Substitutions in a nanobody against Ta1429

The site on Ta1429, a UPF0159 protein from Thermoplasma acidophilum, poses a mixed chemical problem. A binder must satisfy the backbone of an exposed strand while covering a neighbouring helix, where charges of both signs lie beside small hydrophobic patches. All structures and binding effects here are computed estimates that experiments would have to confirm.

Target sequence: EKVRLIKYSNEREEMQKVLALLMYPFAEDASGIISRIKAMELSEASAILERIRDLRKNRRMKVGRPFEAVNYVFEVTTNYGAFRDLQRHRFLSIVRKPLTVSYGFDVPPIIAKMPDLSEEYAEAMKDAERVYRIIKERYGAWIAQYAVPFAYRYPVVFTTNLAEATYFIELRSTPQAHFDLRDIAIRMYNEIKSVHPSLAGIIKFV

Starting nanobody: QVQLVESGGALVQPGGSLRLSCAASGRTFSEYAMRWYRQAPGKEREWVAGITGSGGLTSYEDSVKGRFTISRDDARNTVYLQMNSLKPEDTAVYYCAADYYEGNTLYVSDYWGQGTQVTVSS

Computed backbone of the complex, before any changes:
Amino acid sequence: EKVRLIKYSNEREEMQKVLALLMYPFAEDASGIISRIKAMELSEASAILERIRDLRKNRRMKVGRPFEAVNYVFEVTTNYGAFRDLQRHRFLSIVRKPLTVSYGFDVPPIIAKMPDLSEEYAEAMKDAERVYRIIKERYGAWIAQYAVPFAYRYPVVFTTNLAEATYFIELRSTPQAHFDLRDIAIRMYNEIKSVHPSLAGIIKFV
Amino acid sequence: QVQLVESGGALVQPGGSLRLSCAASGRTFSEYAMRWYRQAPGKEREWVAGITGSGGLTSYEDSVKGRFTISRDDARNTVYLQMNSLKPEDTAVYYCAADYYEGNTLYVSDYWGQGTQVTVSS
């Protein structure tokens, strides 16, 4: 799977944390705010979040630091080129496996349109796979990584928060974004929406 | 560990209706989020609908919103997908997925069953 949500937290609890952080600067004491928020109906909490969504007039208006309290773990399986672009974003942690030939490779769209070039490309990838296996057997997997072309895919696990995910998704879901990153951004958005339907509303400019 | 079995897929005409079921064995579902995905031939698996645990908030992919309804019967450990106004674009194998607790953390299951085939054609 290209994008897989691995871990998240219960939405009601996450909404309560976000609302507490949003309201704290205007409260006389923290315990009063916490009590009020715990007593709040889910529909009331959702309505407050929707009003905050409405105040964002454009994608340059960030969602605010309280949304950093909501965390996700994703696994993304993509080619090395797209991964380099992913790394430019401020994710909390990134863990990756050594490069290997096990996850297949991507064919650039321009090459895919040309049958003869597409065949030559696939043969070059198969040749690289053969070389990788020879080097791995003789010298081990760490050295064999150097034979893996950038078109090969590999999984990366990272932790992010809703504020950073909103920024990434809104930036990379536009038609101007590279197609690999746009697809990843849209898939991340859908995964968040599937488990956090109320909080996902803050991701406005998709 | 949860075992999930999808059923209810059939051949239907455009505009028709169909109800899919996802039966689970093992754990009680009342606290778990459940989701439906679909995969058309040659395409990646795509999210369709989700329902959270207690409280039952639902969400839908834009192309099915208003036509599909996800629901749950916690007593029978079953999630349903009611599909109305079916279109040829809805043709796919439909899968369900369940998330589960370990401690205070919700984990997304990486298990996929056989799925159930839905075909919409005249």
């Amino acid at each position: 799977e290209k994008v897989r949500l691995i871990k998240y937290s219960n939405e009601r609890e996450e909404m309560q944390k976000v609302l507490a952080l949003l309201m704290y600067p205007f409260a006389e004491d923290a315990s009063g705010i916490i009590s009020r928020i715990k007593a709040m109906e889910l529909s009331e909490a959702s309505a407050i979040l929707e009003r905050i969504r409405d105040l964002r007039k454009n994608r340059r208006m960030k969602v605010g630091r309280p949304f950093e309290a909501v965390n996700y773990v994703f696994e993304v399986t993509t080619n090395y080129g797209a991964f380099r672009d992913l790394q430019r974003h401020r994710f909390l942690s990134i863990v990756r496996k050594p490069l290997t030939v096990s996850y297949g490779f991507d064919v650039p769209p321009i090459i895919a349109k040309m049958p003869d070039l597409s065949e030559e490309y696939a043969e070059a990838m198969k040749d690289a796979e053969r070389v990788y296996r020879i080097i791995k057997e003789r010298y081990g997997a760490w050295i064999a990584q150097y034979a893996v072309p950038f078109a090969y895919r590999y999984p990366v696990v990272f932790t992010t928060n809703l504020a950073e995910a909103t920024y990434f998704i809104e930036l990379r879901s536009t038609p101007q974004a590279h197609f690999d990153l746009r697809d990843i951004a849209i898939r991340m958005y859908n995964e968040i929406k599937s488990v956090h339907p109320s909080l996902a509303g803050i991701i406005k400019f998709v | 560990q949860v075992q999930l079995v999808e059923s209810g897929g059939a051949l239907v005409q455009p505009g028709g209706s169909l109800r899919l079921s996802c039966a689970a064995s093992g754990r009680t579902f009342s606290e778990y989020a459940m989701r439906w995905y679909r995969q058309a031939p040659g395409k990646e698996r795509e999210w369709v609908a989700g329902i959270t645990g207690s409280g039952g908030l639902t969400s839908y992919e834009d192309s099915v919103k208003g036509r599909f309804t996800i629901s749950r019967d916690d007593a029978r450990n079953t999630v349903y997908l009611q599909m109305n106004s079916l279109k040829p674009e809805d043709t796919a194998v439909y899968y369900c997925a369940a998330d589960y607790y370990e401690g205070n953390t919700l984990y997304v299951s990486d298990y996929w069953g056989q799925g159930t085939q839905v075909t919409v054609s005249s």

Numbering runs sequentially along each chain, and residues belong to the binder unless marked as the target's. At the start, CDR3 lies along target L5 to N10, while CDR1 residue R35, CDR2 and the framework cover target R187 to P197. Each round is compared with the parent, the best design so far.

Round 1. V108F + D110W, both in CDR3, is predicted to be very harmful. In the parent, V108 rests against target L5, I6 and Y8 and shares a backbone hydrogen bond with target I6, while D110 only grazes target R4. The variant cannot be placed reliably on the target. Two large rings may crowd the strand pairing, but their effects are not separated.

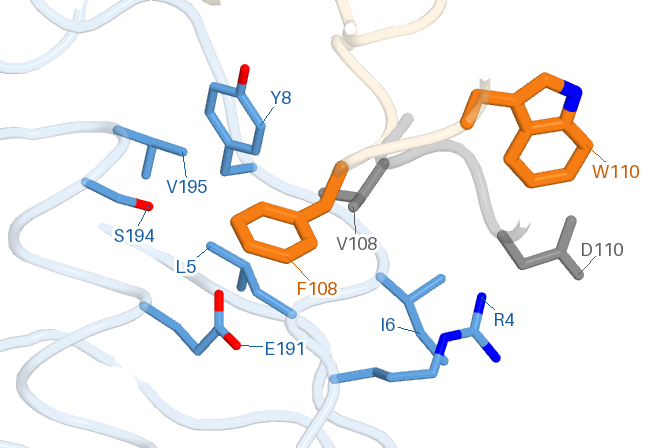
V108F + D110W near target R4, L5, I6 and Y8, with old side chains gray, new ones orange and target residues blue. Here and below, any dashes link polar atoms that lie close in one sampled model; some don't hold up in repeat predictions, and the text doesn't count them.

Round 2. With R27F + E31S in CDR1, computed binding goes down. Neither position holds a contact with the target before or after. Elsewhere, the hydrogen bonds from Y37 to target E191 and from the R45 backbone to target R187 disappear, although E44 gains a salt bridge to that arginine. Any effect is probably indirect.

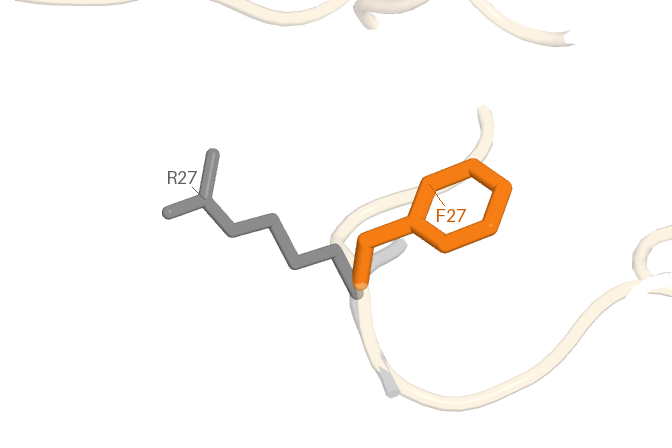
R27F, with no target residue close enough to draw.

Round 3. R35N + L106M has a strongly negative predicted effect. In the parent, R35 forms a salt bridge with target E191 and a hydrogen bond to target S194, and CDR3 residue L106 pairs its backbone with target Y8. No dependable binding arrangement emerges for the variant. Short, neutral asparagine cannot supply that salt bridge, a plausible cause, though methionine may contribute. The starting design remains the parent.

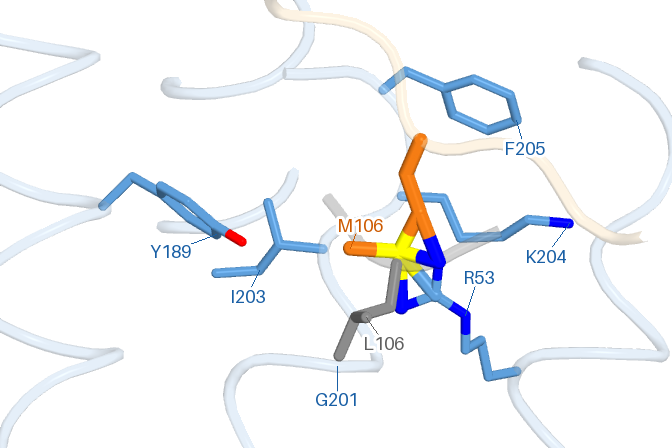
L106M, with the old binder laid onto the new pose, near target R53, Y189, I203 and F205.

Round 4. S54D + G55S increases predicted affinity slightly. Neither CDR2 position engages the target in the parent. Afterwards, D54 still has no lasting partner and S55 just brushes target L42, so the contacts explain little of the gain. Both substitutions are carried forward.

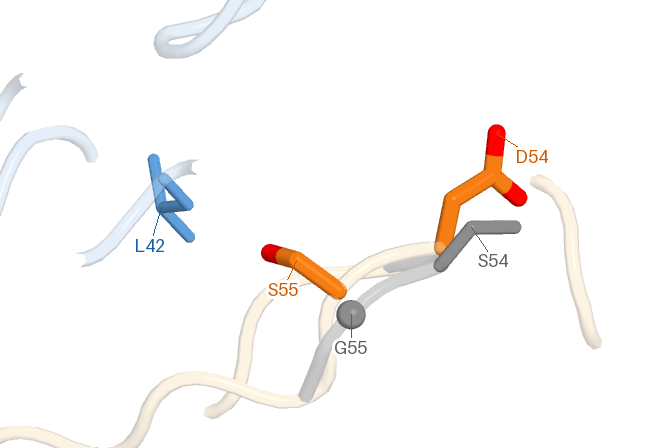
S54D + G55S beside target L42.

Round 5. R27F + E31S + E102K is predicted to be harmful. The charge reversal at CDR3 position 102, like the CDR1 pair, involves no persistent target contact in either design. The interface offers no explanation, and the parent stays.

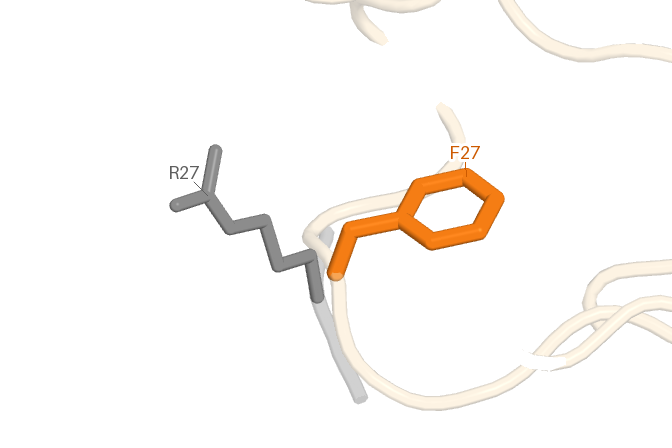
R27F, with no target residue within drawing range.

Round 6. For R27F + E31S + A33H, all in CDR1, predicted affinity decreases. A33 lightly touches target Y8, and the larger histidine does no more. Because the accompanying pair was already unfavorable in round 2, the loss cannot be assigned to histidine.

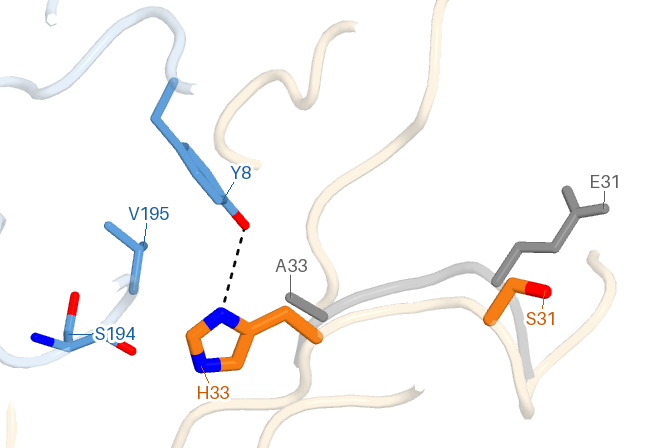
A33H + E31S with target Y8, S194 and V195.

Round 7. R27F + E31S + A33S + K65E + L106I has a slightly positive predicted effect and becomes the parent. Framework K65 sits near target K193, so glutamate may relieve repulsion, although it hardly touches that lysine. I106 preserves the backbone bond to target Y8 and the contacts with target Y8, S9 and N10. S33 still skims target Y8, positions 27 and 31 stay unengaged, and D110 loses a salt bridge to target R4. No single substitution can take the credit.

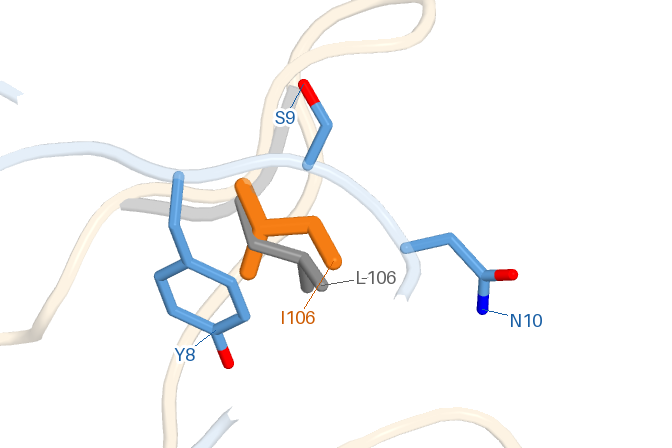
L106I alongside target Y8, S9 and N10.

Round 8. After S33T + A98T + E102K, computed binding goes down. Threonine at 33 keeps the marginal contact with target Y8, and neither CDR3 position engages the target before or after. R35 loses its salt bridge to target E191, which might reflect an indirect disturbance of the interface.

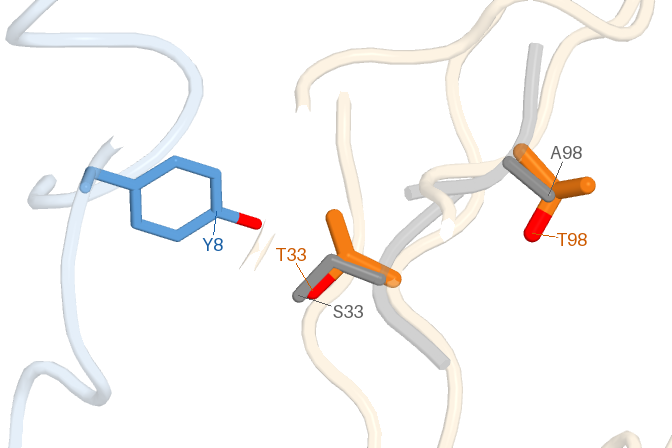
S33T + A98T near target Y8.

Round 9. S33T + Y100T + T105Y is predicted to be harmless, with no real gain. In CDR3, tyrosine at 105 leans on target K7 as threonine does, and position 100 stays uninvolved. T33 adds faint contacts with target S194 and V195. Hydrogen bonds are traded elsewhere, perhaps cancelling out: Y111 gains one to target E1, for example, while D54 loses one to target N10. The parent is retained.

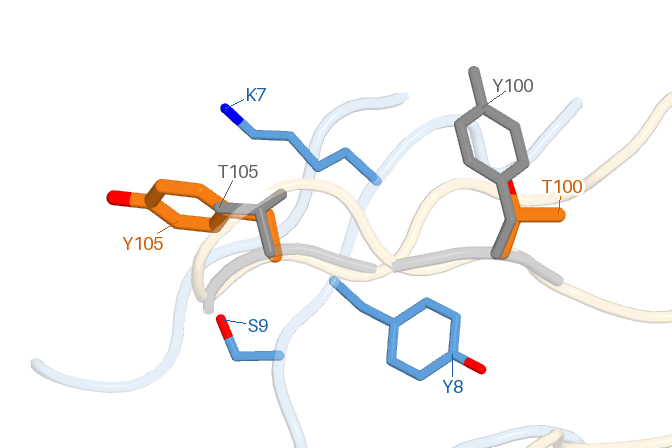
T105Y + Y100T with target K7, Y8 and S9.

Round 10. S33Y alone decreases predicted affinity sharply. Where serine scarcely reaches target Y8, tyrosine presses against target Y8 and V195 and hydrogen-bonds to the backbone of target E11. These added contacts do not account for the loss. One inference is that a bulky, rigid ring fits between strand and helix only with strain.

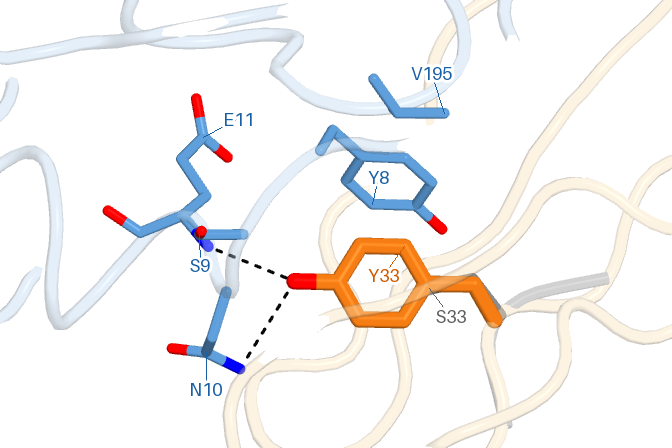
S33Y among target Y8, S9, N10, E11 and V195.

Round 11. With S33Q + A97T + A98K + E102K + T105E, computed binding goes up, and all five enter the parent. E105 keeps threonine's contact with target K7 and adds a salt bridge to it. The flexible amide side chain of Q33 hydrogen-bonds to the backbone of target S194 and V195. CDR3 positions 97, 98 and 102 remain without stable partners. The new polar bonds plausibly help, though neither is isolated, and the gain comes despite losses that include the salt bridge from R35 to target E191.

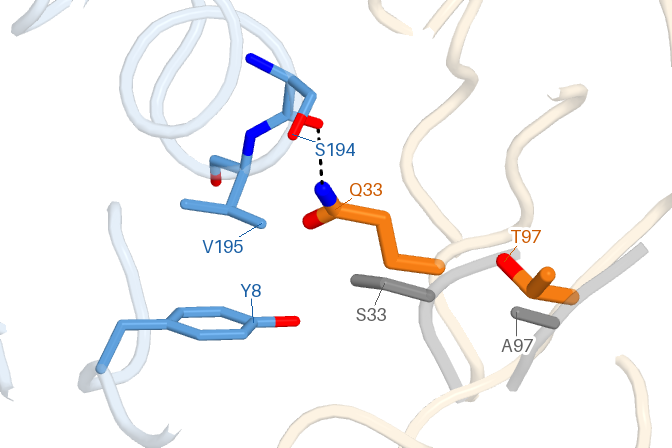
S33Q + A97T near target Y8, S194 and V195.

Round 12. Q33K + V108Y leaves predicted affinity about level and is not kept. K33 retains the bond to the target S194 backbone but not the one to target V195. Y108 preserves backbone pairing with target I6, while its side chain exchanges target L5 and Y8 for target R4. R35 regains its salt bridge. An aromatic ring can evidently fit at 108, so bulk there alone is an unlikely explanation for round 1.

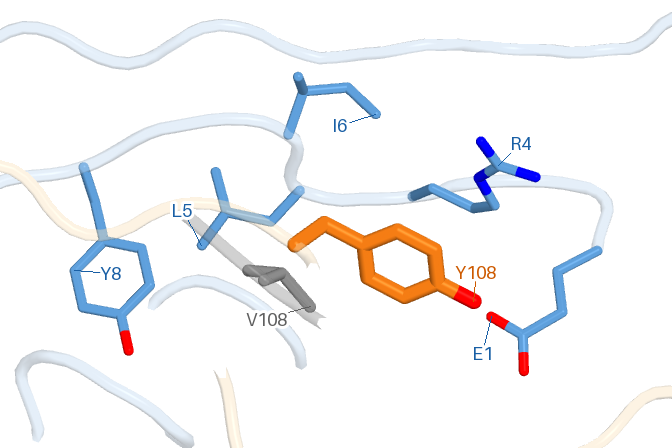
V108Y with target E1, R4, L5, I6 and Y8.

Round 13. The predicted effect of Q33T + G50A + S55T is slightly negative. T33 replaces glutamine's bonds to the target backbone with one to target Y8. In CDR2, each residue gains a methyl group, with A50 meeting target S194 and T55 settling against target L42. R35 recovers its salt bridge but loses close contact with target S194 and V195, possibly because A50 competes for space.

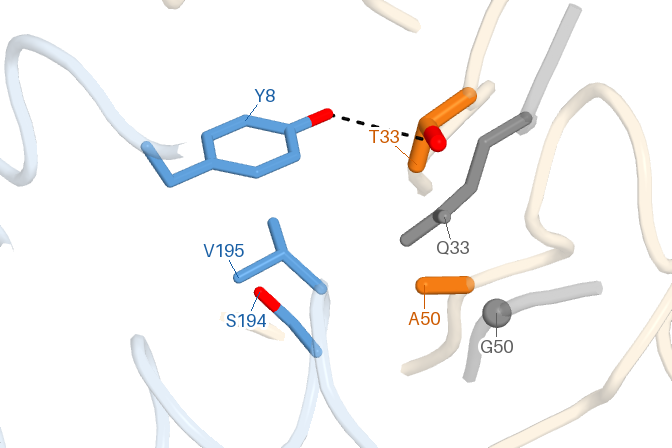
Q33T + G50A beside target Y8, S194 and V195.

Round 14. Q33T + E65K is predicted to be slightly helpful, and both are kept. T33 gives up glutamine's hydrogen bonds and only grazes target Y8 and S194. The restored K65 loses glutamate's faint contact with target K193, and its acceptance weakens the repulsion argument of round 7. R35 regains its salt bridge to target E191 while staying against the helix, and D54 again bonds to target N10. These recoveries may outweigh the losses.

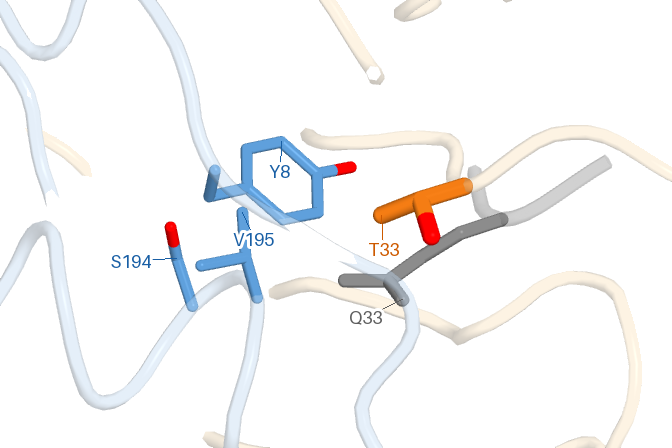
Q33T near target Y8, S194 and V195.

The round 14 design is the best overall, with predicted binding far better than the start. It carries R27F + E31S + A33T + S54D + G55S + A97T + A98K + E102K + T105E + L106I.

Final nanobody: QVQLVESGGALVQPGGSLRLSCAASGFTFSSYTMRWYRQAPGKEREWVAGITGDSGLTSYEDSVKGRFTISRDDARNTVYLQMNSLKPEDTAVYYCTKDYYKGNEIYVSDYWGQGTQVTVSS

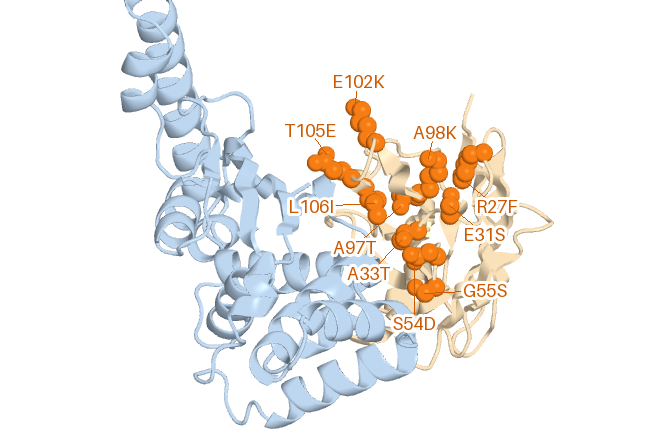
The final complex, with the target pale blue, the binder pale orange and side chains that differ from the start as orange spheres.

Along the target strand, the predictions favor a CDR3 that pairs its backbone with target I6 and Y8 through hydrophobic residues: valine or tyrosine at 108, and isoleucine or leucine at 106. D99 hydrogen-bonds to target Y8, while Y107 and an acidic side chain at 105 meet target K7.

On the helix, they favor complementary charges, with R35 facing target E191 and D62 facing target K193. Y37 also bonds to target E191, W47 covers target N190, K193 and S194, and T52 and L57 flank target P197. Position 33 accommodates small or flexible polar side chains, and position 65 shows no clear charge preference.

The predictions argue most clearly against tyrosine at 33, and against R35N + L106M and V108F + D110W as combinations. They favor preserving the fit to both strand and helix over simply adding contacts.